Our target is flagellin, the building block of the bacterial flagellar filament, here from Hyphomicrobiales. The site lies mostly along a helical stretch near its C-terminal end, with a neighboring loop and strand at one edge.

Here is the target sequence: MGDIVINSAVRSNLQTLQGTAKLMAQTQNRLATGLKVSSALDNPQSYFTAAGLNSRASDLSAIQDSMSLGVKTLNAADEGIKAIQKLVNQAKSVANQALQASATATTLDKTVEAAAIAGTATARSITIQIGTASAVTVTFDTATYATAASSAAAIEAELAGLTSASGTLSGLTVTRDGDSLSFEVASGEDLVIAGDAAATGAAGFGIATSGTQGTNGETLTSARASYASDYNDLRTQIDQLASDASFNGINLLNGDSLTVKFNEDGTSKLDITGVTYDSAGLGITETTFSDIDADIALLDSATSTLREQASTFGANLSVVQNRQDFTKNLIGVLEGGAGDLTLADTNEEAANLLALQTRQSLAQTSLSLANQAEQSVLSLIR

And here is the starting design, a two-helix minibinder of 63 residues: SRKAELAAQIAEALRQAFEALKEEDKVIPFVNTPEGRKEYNRTEERIQSLQDKALLLLAEFNS

Modelled complex:
Amino acid sequence: MGDIVINSAVRSNLQTLQGTAKLMAQTQNRLATGLKVSSALDNPQSYFTAAGLNSRASDLSAIQDSMSLGVKTLNAADEGIKAIQKLVNQAKSVANQALQASATATTLDKTVEAAAIAGTATARSITIQIGTASAVTVTFDTATYATAASSAAAIEAELAGLTSASGTLSGLTVTRDGDSLSFEVASGEDLVIAGDAAATGAAGFGIATSGTQGTNGETLTSARASYASDYNDLRTQIDQLASDASFNGINLLNGDSLTVKFNEDGTSKLDITGVTYDSAGLGITETTFSDIDADIALLDSATSTLREQASTFGANLSVVQNRQDFTKNLIGVLEGGAGDLTLADTNEEAANLLALQTRQSLAQTSLSLANQAEQSVLSLIR
Amino acid sequence: SRKAELAAQIAEALRQAFEALKEEDKVIPFVNTPEGRKEYNRTEERIQSLQDKALLLLAEFNS
Repeated sequence: MGDIVINSAVRSNLQTLQGTAKLMAQTQNRLATGLKVSSALDNPQSYFTAAGLNSRASDLSAIQDSMSLGVKTLNAADEGIKAIQKLVNQAKSVANQALQASATATTLDKTVEAAAIAGTATARSITIQIGTASAVTVTFDTATYATAASSAAAIEAELAGLTSASGTLSGLTVTRDGDSLSFEVASGEDLVIAGDAAATGAAGFGIATSGTQGTNGETLTSARASYASDYNDLRTQIDQLASDASFNGINLLNGDSLTVKFNEDGTSKLDITGVTYDSAGLGITETTFSDIDADIALLDSATSTLREQASTFGANLSVVQNRQDFTKNLIGVLEGGAGDLTLADTNEEAANLLALQTRQSLAQTSLSLANQAEQSVLSLIR
Repeated sequence: SRKAELAAQIAEALRQAFEALKEEDKVIPFVNTPEGRKEYNRTEERIQSLQDKALLLLAEFNS
């Protein structure tokens, strides 16, 4: 049996809901759209009409599109940071391999040209120092060596006993090719040749006064040079990733910034500041691996910078996504209320009542606030 | 009546959500700091709880 008798309580409750809907339309629209109280006070009728509700639904959709752009732009930047982080880690691996190669592949090779020497009144001496060990003094005769070749041969002969396995210079190999002497230090430690070695003519042999590993004018090992090339290629890949982190023409890793609005008038917004995180912006300099530890320190600093920025972009992304979820849920509440009232009423006023059925309980507090604000305005103009 | 009670509860949950959103707007400029991010997460948990409550109450109201 359908209940054809409407009792007094049902009728009174229906009248209260209908009366509340009329009073609350002005206020409920402001709550649903997030409009400021001052706008509602200036022209409350325009904010709470059916045309106003339709306009605000369109504005909510436009705000959703703005937030979607913000999410996609932040995701592109976040993926760019992750990819750059991988390349920084690979560069660090290359630097560590270069460090190990330098320690295990090093012989110090130094080739010098001897000169002809005149006889002297006193014996000549040279000193040879390998690494931090005590310098070894090598004493030569007073003879004349009229050609560079005979001078080189005399040096080779004097060093031959010292470079033997039991000699004081056993880590040093000396090889002569005519006028040239090649010094090889198997440990890769620095070689310093001093004393009468550098002097020319009667005073000395005209030999270079020092040999060091990896100094200016000496060739780096081919392994170290190959690793430095690989490292610098990774720098170029970082630059390409930073420039490719764009979405819709906005690249937060290449100096662009973005503002995401959360409401129509822009009073609720998020400003997203971009960075320039190519290799130069991260402080990763081109290298020859002359100081690998310094290069690794630059990579550690870049890693910290990337982690901080990833955290910042992650925070910004969470804010935008939470505002998307709030807006989506608000639309769901509005649409849910509209769906239930279409069974009861006519066209445009039915759509307004459907929207307001979900909002009737919203506006009791806001109607009280709007009424207080209206009373304050009326008091001022009286 | 039960529908009038549900409507009042939906309105109160949404009113509290809008108030919490206004408080969250004050924190948004500081979300890049550890203290600001912690406070933002607290406000967001509250907003989500209030929205979930409103949606559950709406489902009962429409049943």

Every structure you will meet is a computed model, and every binding outcome a prediction rather than a measurement. Each trial made one or two swaps in the incumbent, the best binder up to that point.

## Trial 1: I47->V

The I47->V variant was predicted to be a much stronger binder than the starting design. Position 47, on the binder's second helix, rested against the target's F326 both before and after. Valine is one carbon smaller, and that trim may have let the helix settle more comfortably: the binder shifted, bringing its R37 against target S311 and its L55 against target V333. This variant became the incumbent.

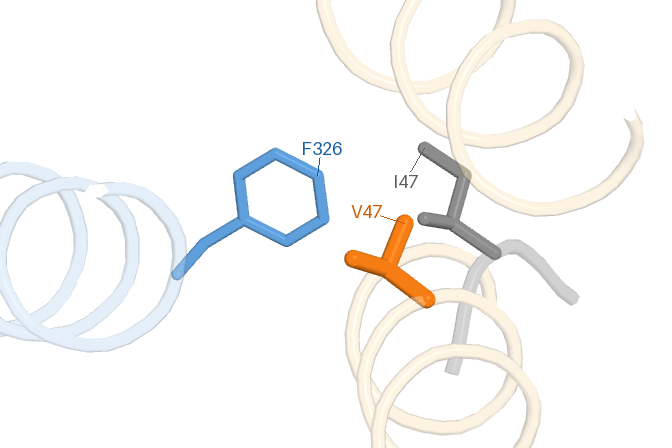
Here is I47->V beside target F326, with the old side chain gray, the new one orange and the target residue blue. The close-ups each come from a single predicted structure, whose polar contacts are dashed; the description keeps to bonds found in a majority of the models.

## Trial 2: T43->I and Q51->S

The likely effect of T43->I with Q51->S, both on the second helix, was stronger binding in the model. Position 43 had no lasting contact either way. At 51, the shorter serine gave up glutamine's hydrogen bond to the target's F326 backbone and its packing against N329, yet still touched F326 and hydrogen-bonded to N329.

As the binder moved, its Q48 gained a hydrogen bond to target N322 and its L58 reached G336, while its R37 left S311. We cannot divide the credit between the swaps, and both were carried forward.

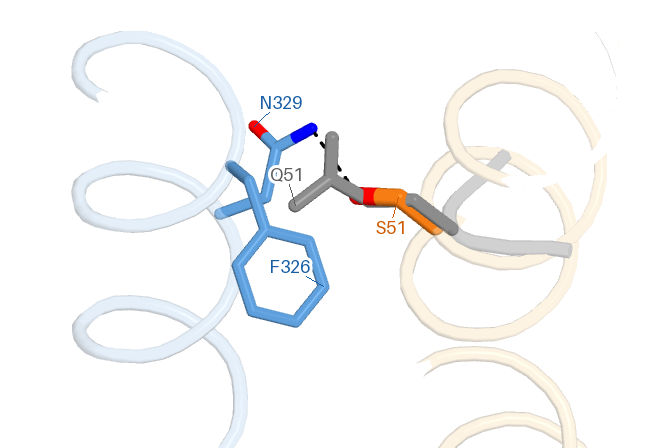
Q51->S is shown with target F326 and N329, the old binder laid onto the new pose.

## Trial 3: E23->V and E44->L

With E23->V and E44->L introduced, what we got was a steep decline in predicted binding. E23, on the first helix, had no regular partner, while E44, on the second, had leaned on target N322. Leucine may have suited that polar neighbor poorly, but the variant could not be placed reliably, and either swap could have been responsible. The incumbent stayed.

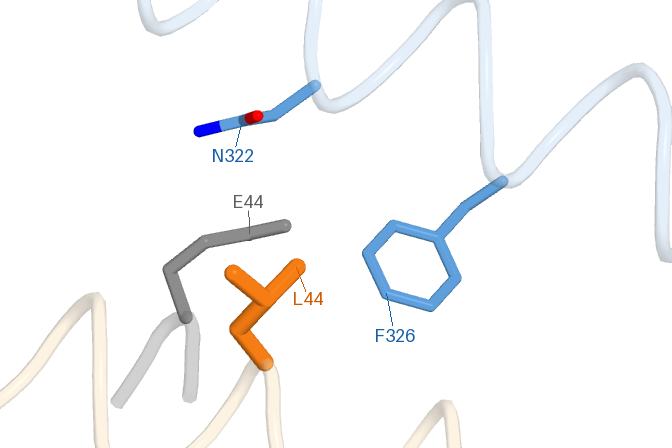
E44->L appears with target N322 and F326.

## Trial 4: A17->I and L55->Y

The variant carrying A17->I and L55->Y was modelled as a far weaker binder and was dropped. In the incumbent, A17 on the first helix touched target F326, and L55 on the second lay against N329 and V333. Both swaps added bulk where the surfaces already met, so crowding is plausible, though there was no trustworthy pose to check.

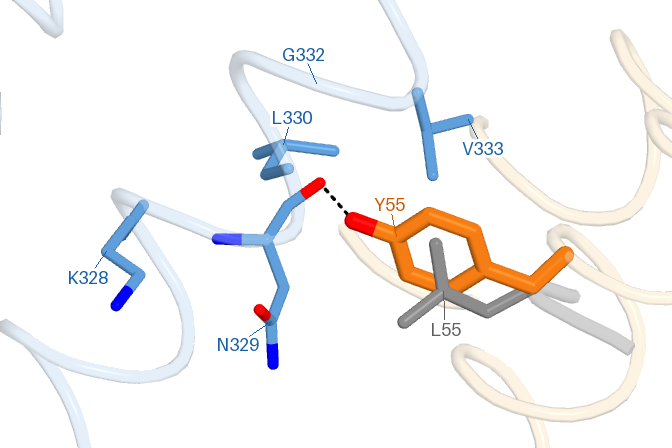
L55->Y is drawn among target K328, N329, L330, G332 and V333.

## Trial 5: E44->A and S51->T

The expected effect of E44->A with S51->T was much weaker binding. Alanine removed most of the side chain that had met target N322, while threonine added a methyl group beside target F326 and N329. Lost packing or new crowding could explain it, but the model found no convincing placement. Neither swap was kept.

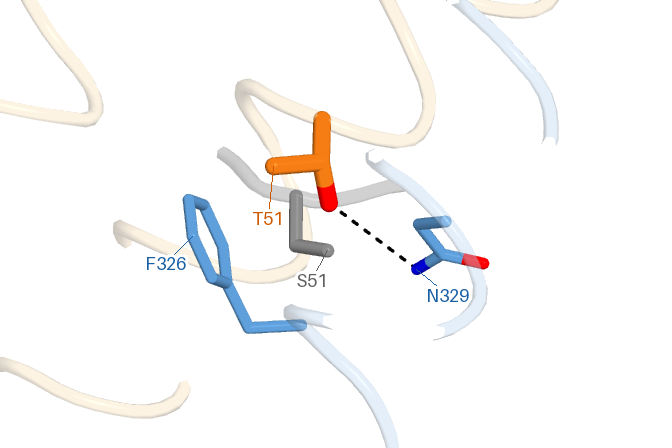
Here we see S51->T with target F326 and N329.

## Trial 6: K22->R and Q48->E

Introducing K22->R and Q48->E gave a decline in predicted binding, so the incumbent stood. Position 22, on the first helix, had no consistent contact as either residue. At 48, the hydrogen bond to target N322 disappeared, perhaps because glutamate cannot donate one as glutamine can. The binder also moved: its L21 backbone gained a hydrogen bond to target R323, and its I28 lost touch with L270.

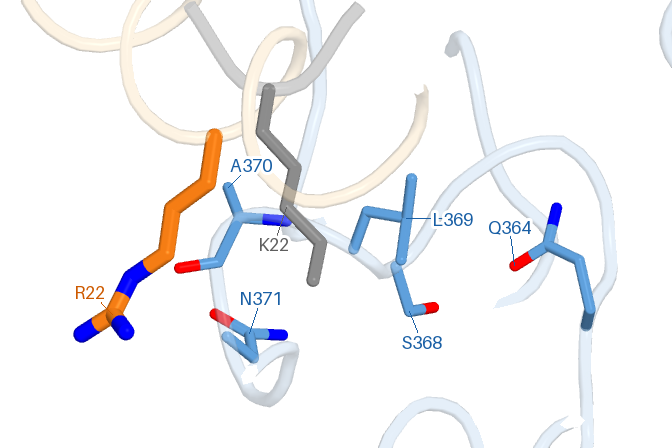
K22->R is shown with target Q364 and S368 through N371.

## Trial 7: E24->R

The E24->R variant was computed to be a much weaker binder and was set aside. E24, on the first helix, had formed a salt bridge with target R323. Arginine reversed that charge, presumably turning attraction into repulsion, and the binder's position became uncertain.

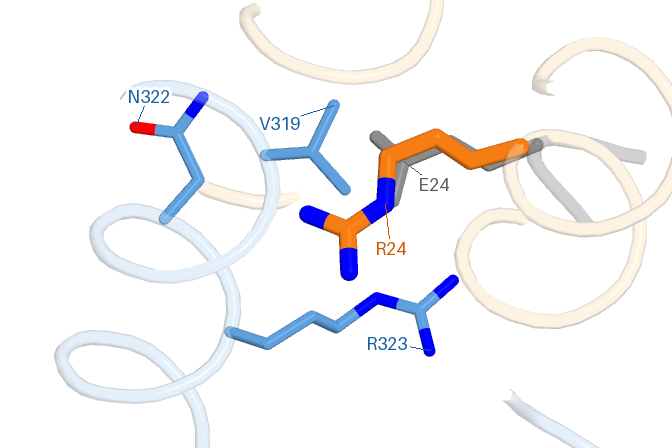
E24->R appears with target V319, N322 and R323, the variant laid onto the earlier design's pose.

## Trial 8: D25->Q

The predicted effect of D25->Q was that binding got far weaker. On the first helix, D25 had hydrogen-bonded to target S268 and paired with the charge of R323. Glutamine kept the S268 bond and even reached the target's L41 and K269 backbone. But its salt bridge was gone, and in the shifted pose so was that of binder E24. The new contacts apparently could not replace charge pairing, and D25 stayed.

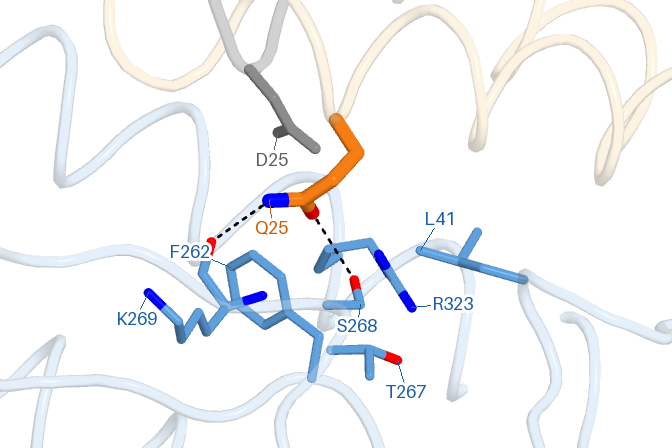
D25->Q is drawn with target residues including L41, S268, K269 and R323.

## Trial 9: E23->I

With E23->I alone, we got a sharp decline in computed binding and no dependable pose. Since E23 had no stable contact with the target, the contacts do not explain this. Isoleucine, like the valine tried here earlier, removes a negative charge and is less at home in a helix, and either might have mattered. The incumbent remained.

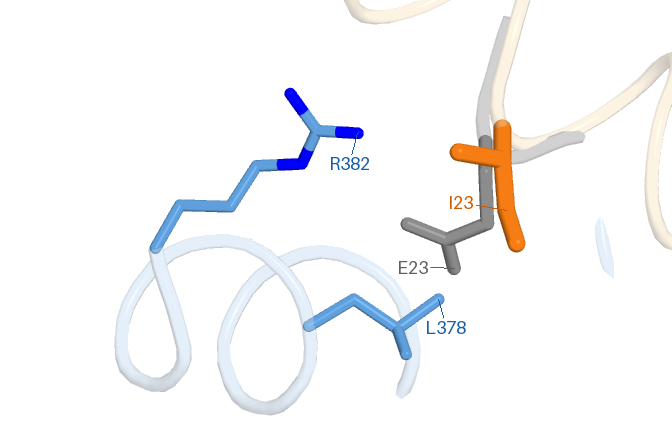
E23->I appears with target L378 and R382, the variant laid onto the earlier design's pose.

## Trial 10: L58->T

The L58->T variant was predicted to be a stronger binder. Near the end of the second helix, threonine met target V333 and G336, just as leucine had. The gains came nearby, where binder D52 formed a hydrogen bond to target N329 and binder L55 reached G332. Glycines leave a helix surface flat, so a smaller side chain may have allowed a closer approach. This became the incumbent.

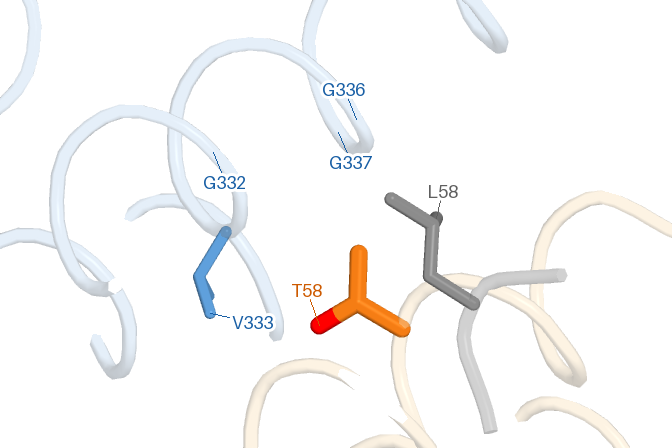
Here is L58->T with target G332, V333, G336 and G337.

## Trial 11: R37->M and S51->Q

The modelled effect of R37->M with S51->Q was that binding got neither appreciably stronger nor weaker. Early in the second helix, methionine kept arginine's contact with target A315 but lost its hydrogen bond to S318. Glutamine at 51 recovered the bond to the target's F326 backbone, while binder D52, L55 and T58 lost their respective contacts with N329, G332 and G336. Gains and losses may have cancelled, and neither swap was adopted.

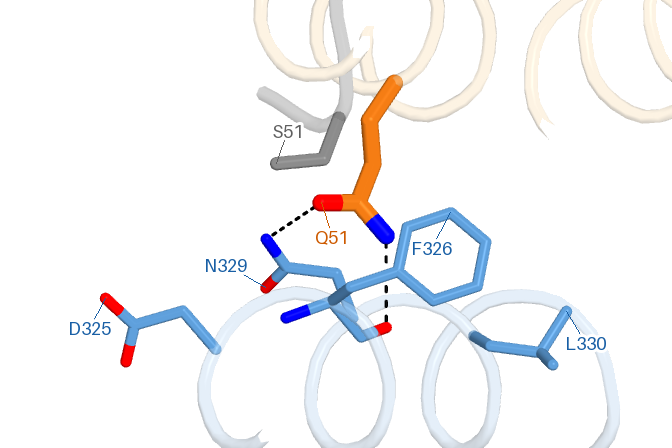
S51->Q is shown with target D325, F326, N329 and L330.

## Trial 12: D52->Y

Introducing D52->Y brought essentially no shift in predicted binding. Aspartate had hydrogen-bonded to target N329, whereas tyrosine only grazed it in an altered pose. That suggests this particular bond was dispensable. The incumbent kept its place.

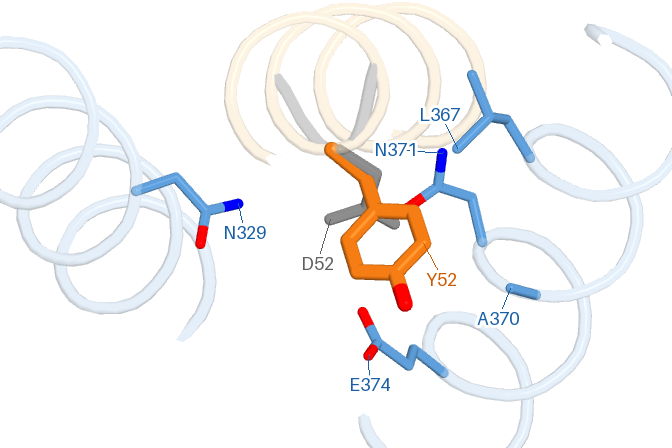
D52->Y is drawn with target residues including N329, L367 and N371, the old binder laid onto the new pose.

## Trial 13: L21->Q

The L21->Q variant was expected to bind about as well as the incumbent. Although the binder moved, this first-helix position still lay against target R323 and F326, with glutamine's methylene groups perhaps standing in for leucine. The swap was not carried forward.

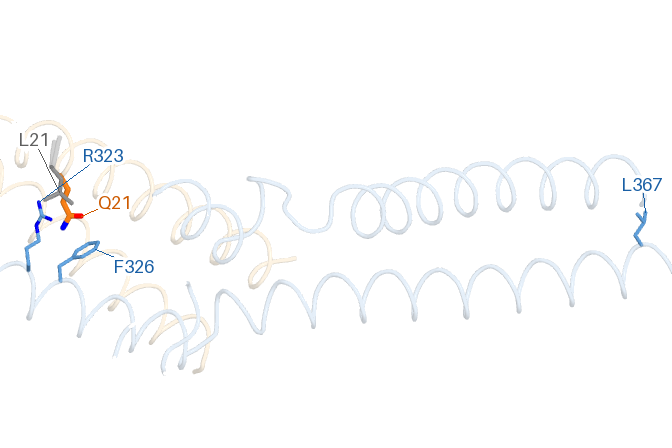
Here we see L21->Q with target R323, F326 and L367.

## Trial 14: L21->W and N62->F

The computed effect of L21->W with N62->F was much weaker binding. Tryptophan still touched target R323 and F326, and its backbone gained a hydrogen bond to R323. At the end of the second helix, N62 had bonded to the target's G336 backbone and rested on D340; phenylalanine met T358 instead. Binder L14 also lost target L330, and binder T58 lost G336. Either bulky ring could have displaced the binder, and both were discarded.

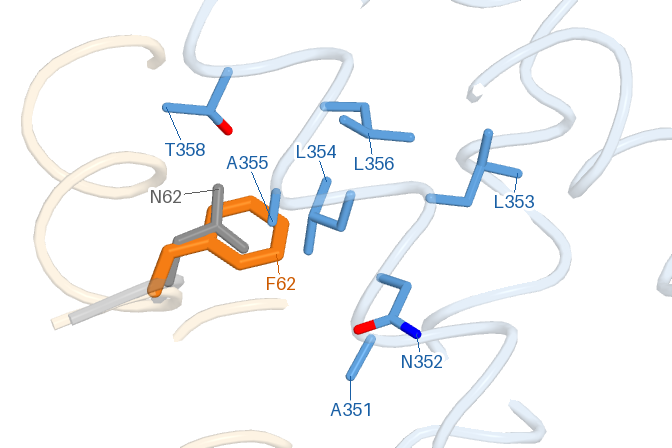
N62->F appears with target A351 through L356 and T358, the old binder laid onto the new pose.

## What this target wants

The best design overall carried T43->I, I47->V, Q51->S and L58->T. It had a confidently modelled interface and was predicted to bind far better than the start.

Here is its sequence: SRKAELAAQIAEALRQAFEALKEEDKVIPFVNTPEGRKEYNRIEERVQSLSDKALLLTAEFNS

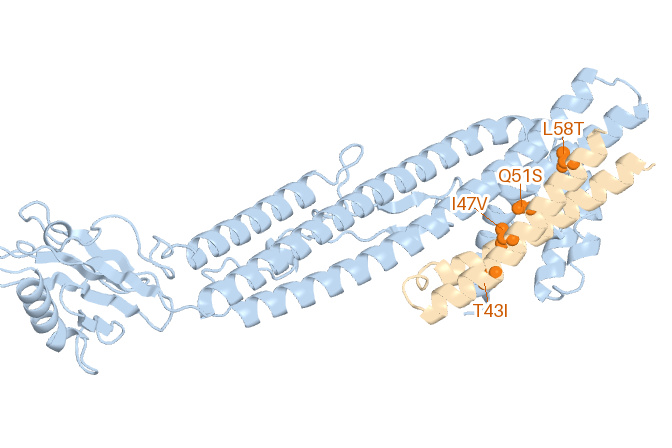
The whole final complex has the target in pale blue, the binder in pale orange and the side chains that differ from the start as orange spheres.

So what should you take home? The predictions favor acidic side chains at binder positions 24 and 25, facing target R323. They favor small side chains where the second helix meets the target, particularly valine at 47 against F326 and threonine at 58 against V333 and G336. Serine at 51 fits that theme, though it was never tested alone.

Around these, the preferred model covered target F326 with binder F18 and L21, covered V319 with I28, V31 and Y40, and met the polar N322 with Y40, E44 and Q48. There was some latitude, for glutamine at 21 and tyrosine at 52.

The predictions argue against reversing the charge at 24, neutralizing 25, or putting a branched hydrophobic residue at 23. More tentatively, because these swaps came in pairs, they discourage nonpolar residues at 44, an acid at 48, threonine at 51, and extra bulk at 17, 21, 55 or 62.